Engineer: The target is the mannitol repressor from Pseudomonadota: MNFDDLSSEELDQHVMERLVFAEEELSPILKGHLFIEKVLETLISRNLVEPKAFFRSTRSYDLKVDLAFAMGLLNNKYYSAFKAINKVRNNYAHKHDYKVTLEELNAFKFDWVEVQNKAFAVACEKSIGEGASIATMFLCWKAIHLLDKQED

The starting minibinder is: MSKREATKEEREIYKMFLSFLKQFEQVFLAYFAESGWSKEDVEEVEKLFKKKRKYAKKKIKKLKKK

Predicted starting complex, target first:
Amino acid sequence: MNFDDLSSEELDQHVMERLVFAEEELSPILKGHLFIEKVLETLISRNLVEPKAFFRSTRSYDLKVDLAFAMGLLNNKYYSAFKAINKVRNNYAHKHDYKVTLEELNAFKFDWVEVQNKAFAVACEKSIGEGASIATMFLCWKAIHLLDKQED
Amino acid sequence: MSKREATKEEREIYKMFLSFLKQFEQVFLAYFAESGWSKEDVEEVEKLFKKKRKYAKKKIKKLKKK
Repeated sequence: MNFDDLSSEELDQHVMERLVFAEEELSPILKGHLFIEKVLETLISRNLVEPKAFFRSTRSYDLKVDLAFAMGLLNNKYYSAFKAINKVRNNYAHKHDYKVTLEELNAFKFDWVEVQNKAFAVACEKSIGEGASIATMFLCWKAIHLLDKQED
Repeated sequence: MSKREATKEEREIYKMFLSFLKQFEQVFLAYFAESGWSKEDVEEVEKLFKKKRKYAKKKIKKLKKK
């Protein structure tokens, strides 16, 4: 980047965009991914005789989503979406200039009502990062209801 | 794991969810103010957020009461 040609106001705006909005894009996906991981851990734990033995070691998100699917705790739609957010999160973690695509965010989506589709479309028109925030939130809405099957 | 430990952990998940909802709701409403959405569409989305907040608050309250 060449700062010599930028005014003071342009430099401040550019720095703000790099530091604030890029982090805000990543933060919602990281927060959503962590949240879904906690849901997976809870689902698995409820269905194991000795969950402490399994979780004594650190278990990857990938292992937890695969195990939950293999145990019949996730259907294909949940499994596919939970794999999709993990791929996006890994790309952000490992690729400096990675920007999520609309196609990648559409892989988070299943069984949205019409107003959710509208909200996603509007957010994506503003920026893909805002689309990522909305899609991640809607996936977390799906995820939390997995716990309803295990109510006592 | 004891019933108390499991209930405490589950309650924390709903608290985390509620905190996440509140953060996104503020950002999301600012979007609609800037994007020129109809009042009807804004209200419909607000209803979705309200429904999920009420759901989470009910779960937190139920788990606290034993």

Analyst: None of these binders has been made or tested, so every structure and binding effect here is a prediction.

Engineer: If I introduce Phe17→Leu + Tyr31→Glu + Lys59→Phe into the binder, does binding go down?

Analyst: Yes, it is predicted to drop sharply, with no reliable pose left. Originally, Phe17 packs against target Phe35, Trp141 and Ile144, Tyr31 hydrogen-bonds to target Glu130, and Lys59 pairs with target Asp148 and Glu151. Smaller ring-free packing, charge repulsion and lost salt bridges could each contribute. The starting binder remains the working design.

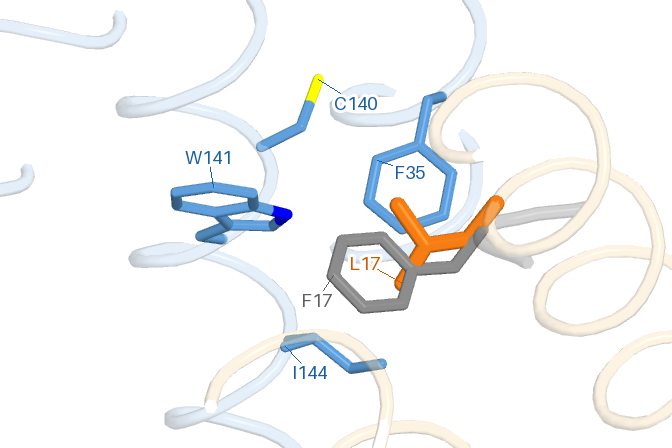
Phe17→Leu near target Phe35, Trp141 and Ile144, with the old side chain gray, the new one orange and target residues blue. Only one of the repeated predictions is pictured each time, with dashes for its possible hydrogen bonds; the text follows the consensus of the predictions, so the two can differ.

Engineer: What's the effect of Glu44→Asp + Phe49→Lys?

Analyst: Negative, and strongly so in the prediction, again without a trustworthy pose. In the binder's second helix, Glu44 rests on target Val115 and Phe49 on target Trp141. Placing a charge against that ring may be costly, but the swaps aren't separated. Neither is kept.

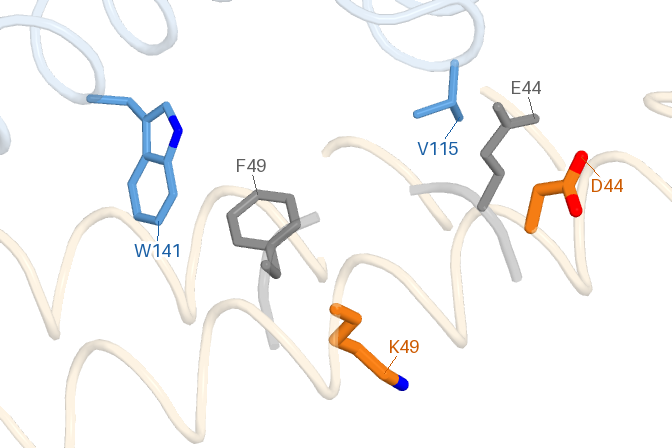
Phe49→Lys and Glu44→Asp with target Val115 and Trp141.

Engineer: Verdict on Ile13→Phe + Tyr31→Arg + Val45→Ile?

Analyst: Detrimental, as modelled, so the working design stands. Phe13 trades target Thr42 for Val39 and Ile144, and Ile45 reaches target Phe138. Arg31 forms a salt bridge with target Glu130 but gives up the tyrosine's packing on target Lys126. The new contacts apparently don't offset the losses.

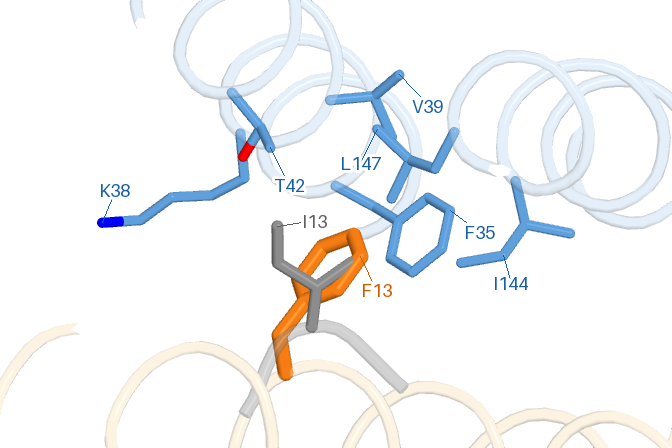
Ile13→Phe among target Phe35, Lys38, Val39, Thr42, Ile144 and Leu147.

Engineer: With Phe20→Met + Phe24→Leu, is binding tightened or loosened?

Analyst: Tightened, by the look of the prediction. In the first helix, position 20 moves from target Lys31 to Phe35 and Cys140. Position 24 leaves target Pro28, keeps Met137 and adds Ser133 and Ile134. Flexible, nonpolar side chains may fit this surface better than rigid rings. The pair enters the working design.

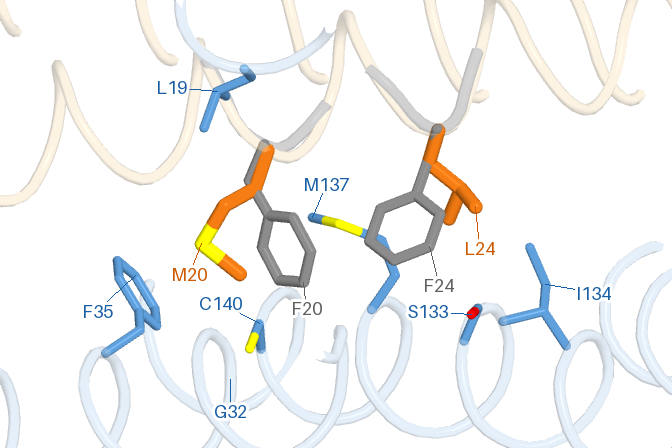
Phe20→Met and Phe24→Leu near target Phe35, Ile134, Met137 and Cys140, with the old binder laid onto the new pose.

Engineer: Characterise the effect of Lys8→Arg + Lys52→Arg.

Analyst: Unfavourable: predicted binding suffers, and both are dropped. Position 8 makes no lasting contact either way. Arg52 still packs on target Trp141 but lacks the lysine's hydrogen bond to target His145, making it the likelier cause.

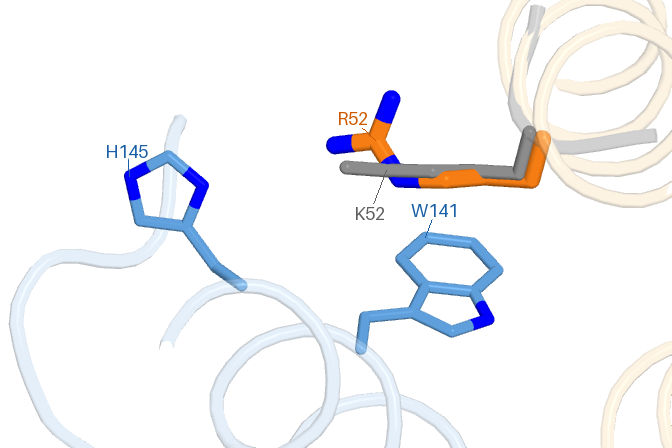
Lys52→Arg beside target Trp141 and His145.

Engineer: If I introduce Lys52→Glu, does binding go down?

Analyst: No, it is predicted to go up. Glu52 hydrogen-bonds to both target Trp141 and His145, whereas lysine bonded only to the histidine. A carboxylate can accept bonds from both rings' NH groups, which may explain the gain. The pose also shifts, bringing binder Met20 and Leu24 onto that tryptophan. Glu52 joins the working design.

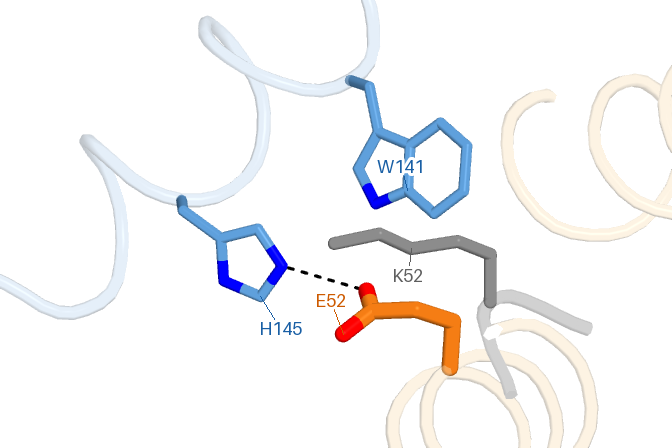
Lys52→Glu beside target Trp141 and His145.

Engineer: What's the effect of Glu52→Lys + Tyr55→Trp?

Analyst: Negative, in the model, so neither stays. Lys52 forfeits the hydrogen bond to target Trp141, and the pose shifts. Trp55 adds packing on target Ile144 but loses the tyrosine's hydrogen bond to target Asp148. Undoing the previous gain could account for this, so Trp55's own effect is unclear.

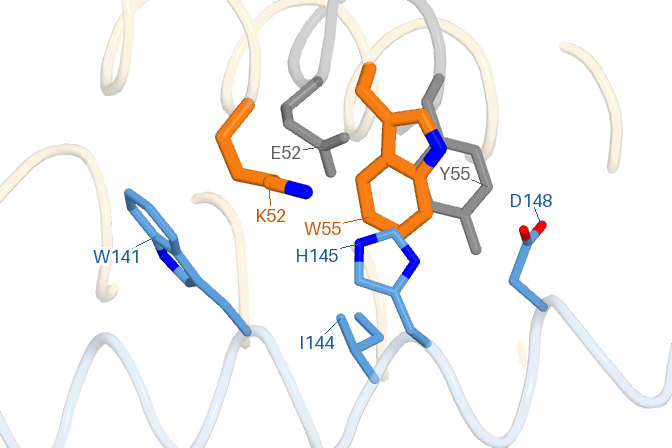
Tyr55→Trp and Glu52→Lys with target Trp141, Ile144, His145 and Asp148.

Engineer: Verdict on Met1→Trp + Glu34→Tyr?

Analyst: Neutral, as predicted. At the binder's tip, Trp1 packs on the target's Lys52, which methionine only grazed. Tyr34 replaces a salt bridge to target Lys126 with packing on that lysine and Val122. The exchange may simply balance out, and the working design is unchanged.

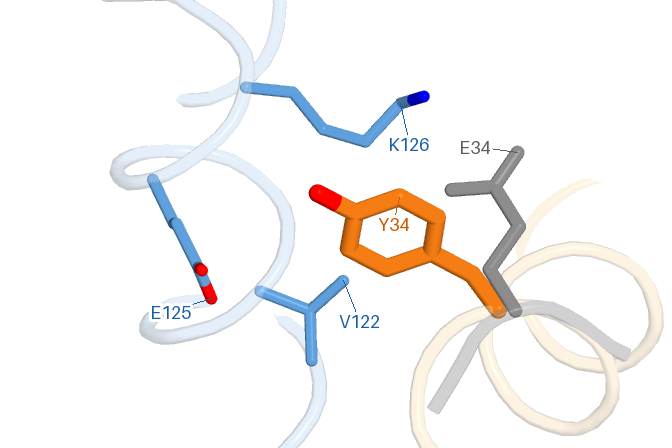
Glu34→Tyr near target Val122, Glu125 and Lys126.

Engineer: With Trp37→Met, is binding tightened or loosened?

Analyst: Seemingly neither, in the prediction. In the loop between the binder's helices, Trp37 lies on target Lys118 and Ala119, while Met37 meets Val122 in a shifted pose. A large ring seems optional here, but without a gain Trp37 stays.

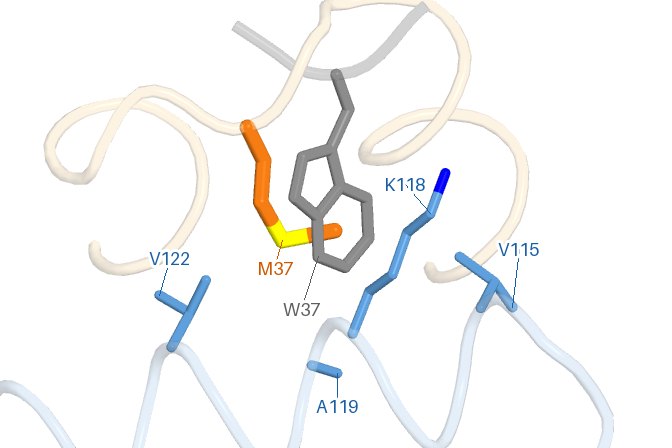
Trp37→Met near target Val115, Lys118, Ala119 and Val122.

Engineer: Characterise the effect of Glu34→Asp + Glu52→Trp.

Analyst: Neutral: modelled binding is about the same, and neither is adopted. The shorter Asp34 loses the salt bridge to target Lys126. Trp52 gives up both hydrogen bonds but packs on target Phe138 and Trp141 as the pose shifts. Aromatic packing may therefore substitute for those bonds.

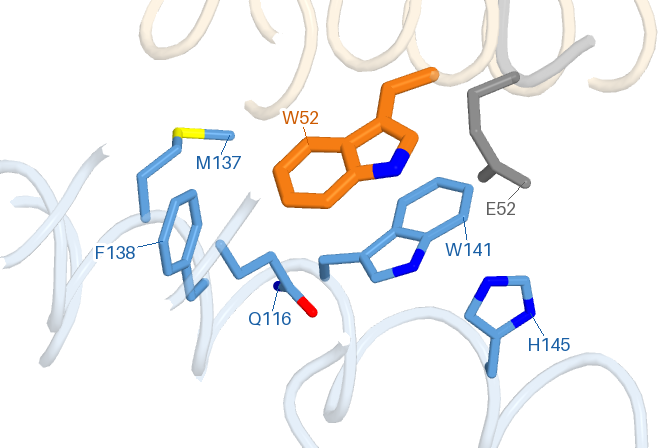
Glu52→Trp near target Phe138, Trp141 and His145.

Engineer: If I introduce Glu9→Met + Ile13→Leu + Phe28→Leu, does binding go down?

Analyst: No, the prediction has it going up. Met9 packs on target Lys38, where glutamate had no stable contact. Leu13 keeps target Phe35, Lys38 and Val39 but leaves Ile144, and Leu28 retains only target Ala119 from the ring's broader patch. Binder Met1 also settles against target Glu41, Ser45 and Phe55. The overall fit may be better, though no single swap can be credited. All three enter the working design.

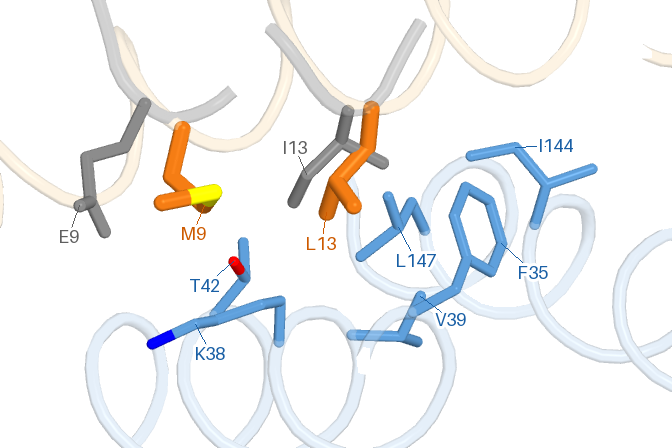
Ile13→Leu and Glu9→Met near target Phe35, Lys38, Val39 and Ile144.

Engineer: What's the effect of Gln26→Ala + Tyr31→Phe + Leu48→Phe?

Analyst: Negative, as computed, and none is kept. Position 26 stays clear of the target. Phe31 loses the hydrogen bond to target Glu130 and the contact with Ala119, while Phe48 packs on target Trp141 as leucine did. This candidate alone can't show which matters.

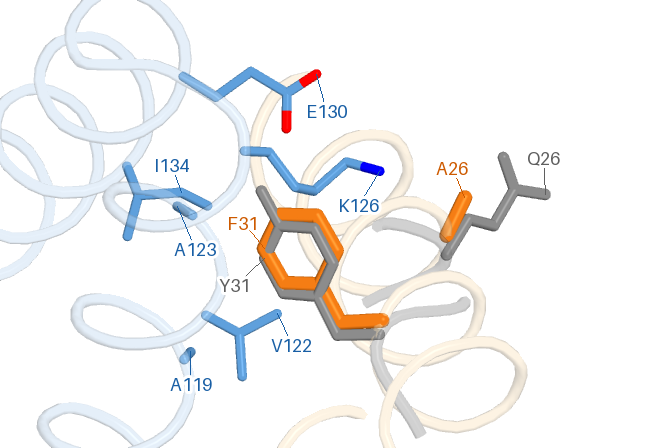
Tyr31→Phe and Gln26→Ala, with target Ala119, Val122, Lys126 and Glu130.

Engineer: Verdict on Glu10→Asp + Met16→Phe + Ser35→Asp?

Analyst: Detrimental, by prediction, so they are discarded. Asp10 keeps the salt bridge to target Arg46 but no longer reaches Leu147. Phe16 touches target Phe35, as methionine did. Asp35 brings a negative charge close to target Glu125, and binder Met1 loses its packing. Repulsion and lost contact may both contribute.

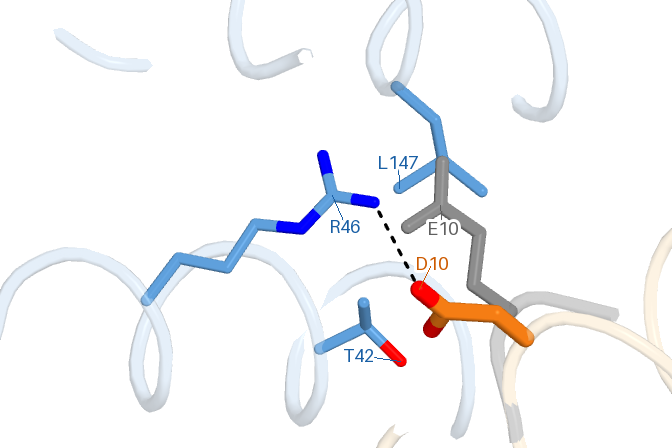
Glu10→Asp near target Thr42, Arg46 and Leu147.

Engineer: With Met16→Glu + Leu24→Tyr, is binding tightened or loosened?

Analyst: Seemingly neither, in the model. Glu16 stays on target Phe35 and adds a salt bridge to Lys38. Tyr24 hydrogen-bonds to target Ser133 but leaves Phe138 and Trp141. The polar gains may just offset the lost packing, and the working design stands.

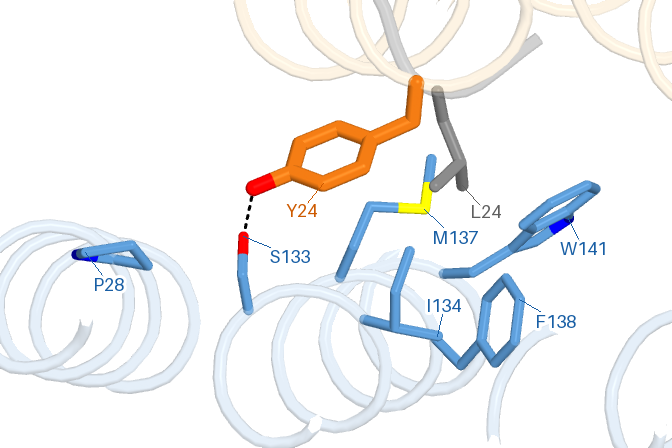
Leu24→Tyr near target Ser133, Met137, Phe138 and Trp141.

Engineer: Characterise the effect of Tyr31→Phe alone.

Analyst: Neutral: predicted binding is essentially unaltered. The ring still packs on target Ala119, Val122, Ala123, Lys126 and Ile134, so the hydroxyl's bond to target Glu130 appears dispensable. With nothing gained, Tyr31 stays.

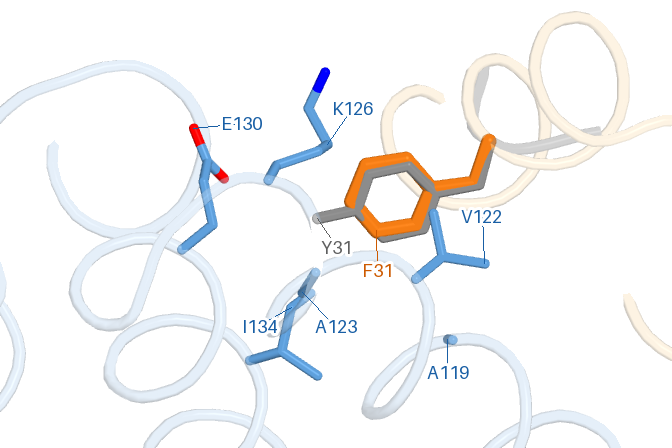
Tyr31→Phe among target Ala119, Val122, Lys126, Glu130 and Ile134, with the old binder laid onto the new pose.

Engineer: If I introduce Tyr31→Phe + Leu48→Phe, does binding go down?

Analyst: Yes, modelled binding drops, and the pair is rejected. Since Phe31 alone is neutral, this points to Phe48, at least in this combination. It still touches target Trp141, while Phe31 slips off target Ala119. The bulkier residue may disturb the fit, but the contacts don't establish that.

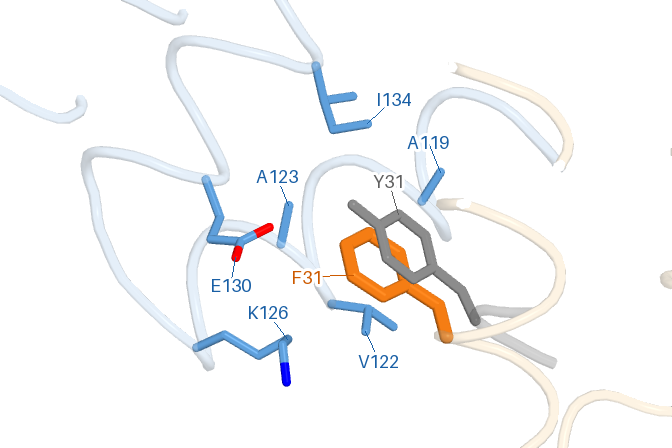
Tyr31→Phe near target Ala119, Val122, Ala123 and Glu130.

Engineer: What's the effect of Leu13→Met + Glu44→Trp?

Analyst: Negative, in the prediction, so neither is retained. Both keep their old partners, with Met13 adding target Thr42 and Trp44 adding target Val113. However, binder Met1 leaves target Ser45 and Phe55, and binder Ser2 leaves target Lys52. Local gains may come at the expense of the binder's tip.

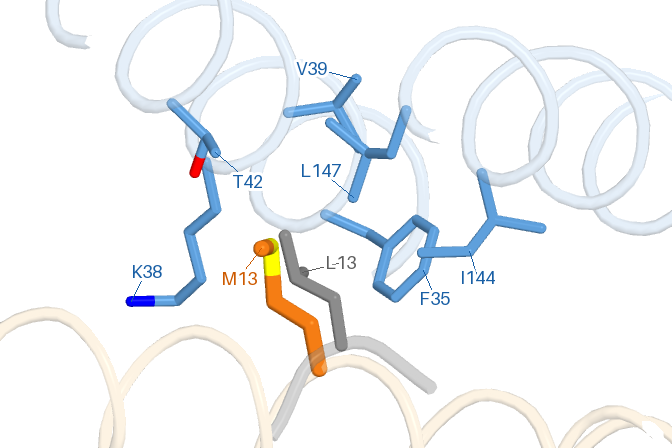
Leu13→Met among target Phe35, Lys38, Val39 and Thr42.

Engineer: Verdict on Leu21→Tyr + Ser35→Val + Asp41→Ser?

Analyst: Detrimental, with a large predicted loss. Tyr21 still meets target Trp141, and position 35 still only brushes target Val122. Ser41 loses the salt bridge to target Lys118, and binder Lys59 loses its bridge to target Asp148. Crowding at the tryptophan and lost charge pairs are both plausible causes. None is kept.

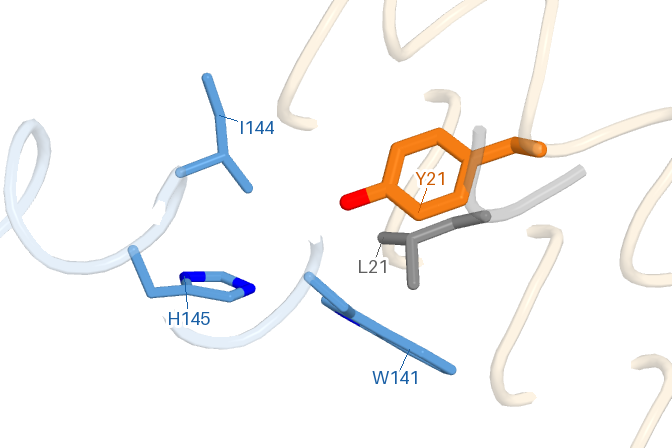
Leu21→Tyr near target Trp141, Ile144 and His145.

Engineer: Which design comes out best overall?

Analyst: The working design, carrying Glu9→Met + Ile13→Leu + Phe20→Met + Phe24→Leu + Phe28→Leu + Lys52→Glu. It is predicted to bind far better than the start, with a confidently modelled interface. Its sequence is: MSKREATKMERELYKMFLSMLKQLEQVLLAYFAESGWSKEDVEEVEKLFKKERKYAKKKIKKLKKK

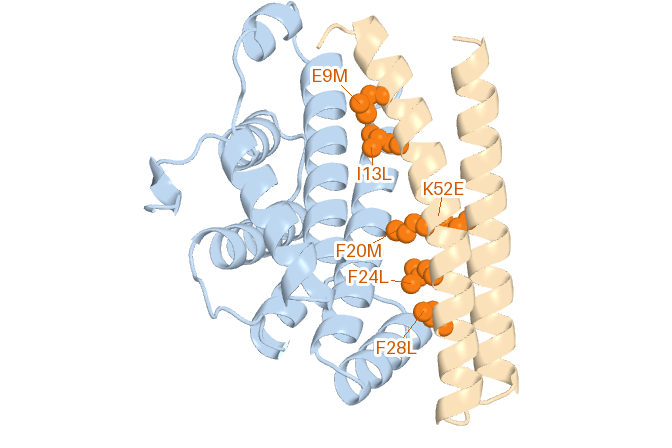
The final complex, with the target pale blue, the binder pale orange and side chains that differ from the start as orange spheres.

Engineer: What does this target want from a binder?

Analyst: The predictions favour a nonpolar core around target Trp141, supplied by binder Phe17, Met20, Leu21, Leu24, Leu48 and Phe49. Beside it, binder Glu52 hydrogen-bonds to that tryptophan and target His145, the only gain traced to one swap. Medium-sized hydrophobic residues suit binder positions 9, 13 and 28, though they were favoured as a group. An aromatic ring suits position 31, with or without its hydroxyl.

Around the edge, the favoured design pairs binder Glu10 with target Arg46, Asp41 with target Lys118, and Lys59 with target Asp148 and Glu151. Binder positions 34 and 37 appear tolerant.

The predictions argue against Phe48 and against lysine or arginine at binder position 52. More tentatively, since these came with other swaps, avoid charges at 31 or 49, an acid at 35 near target Glu125, and removing the salt bridges at 41 and 59.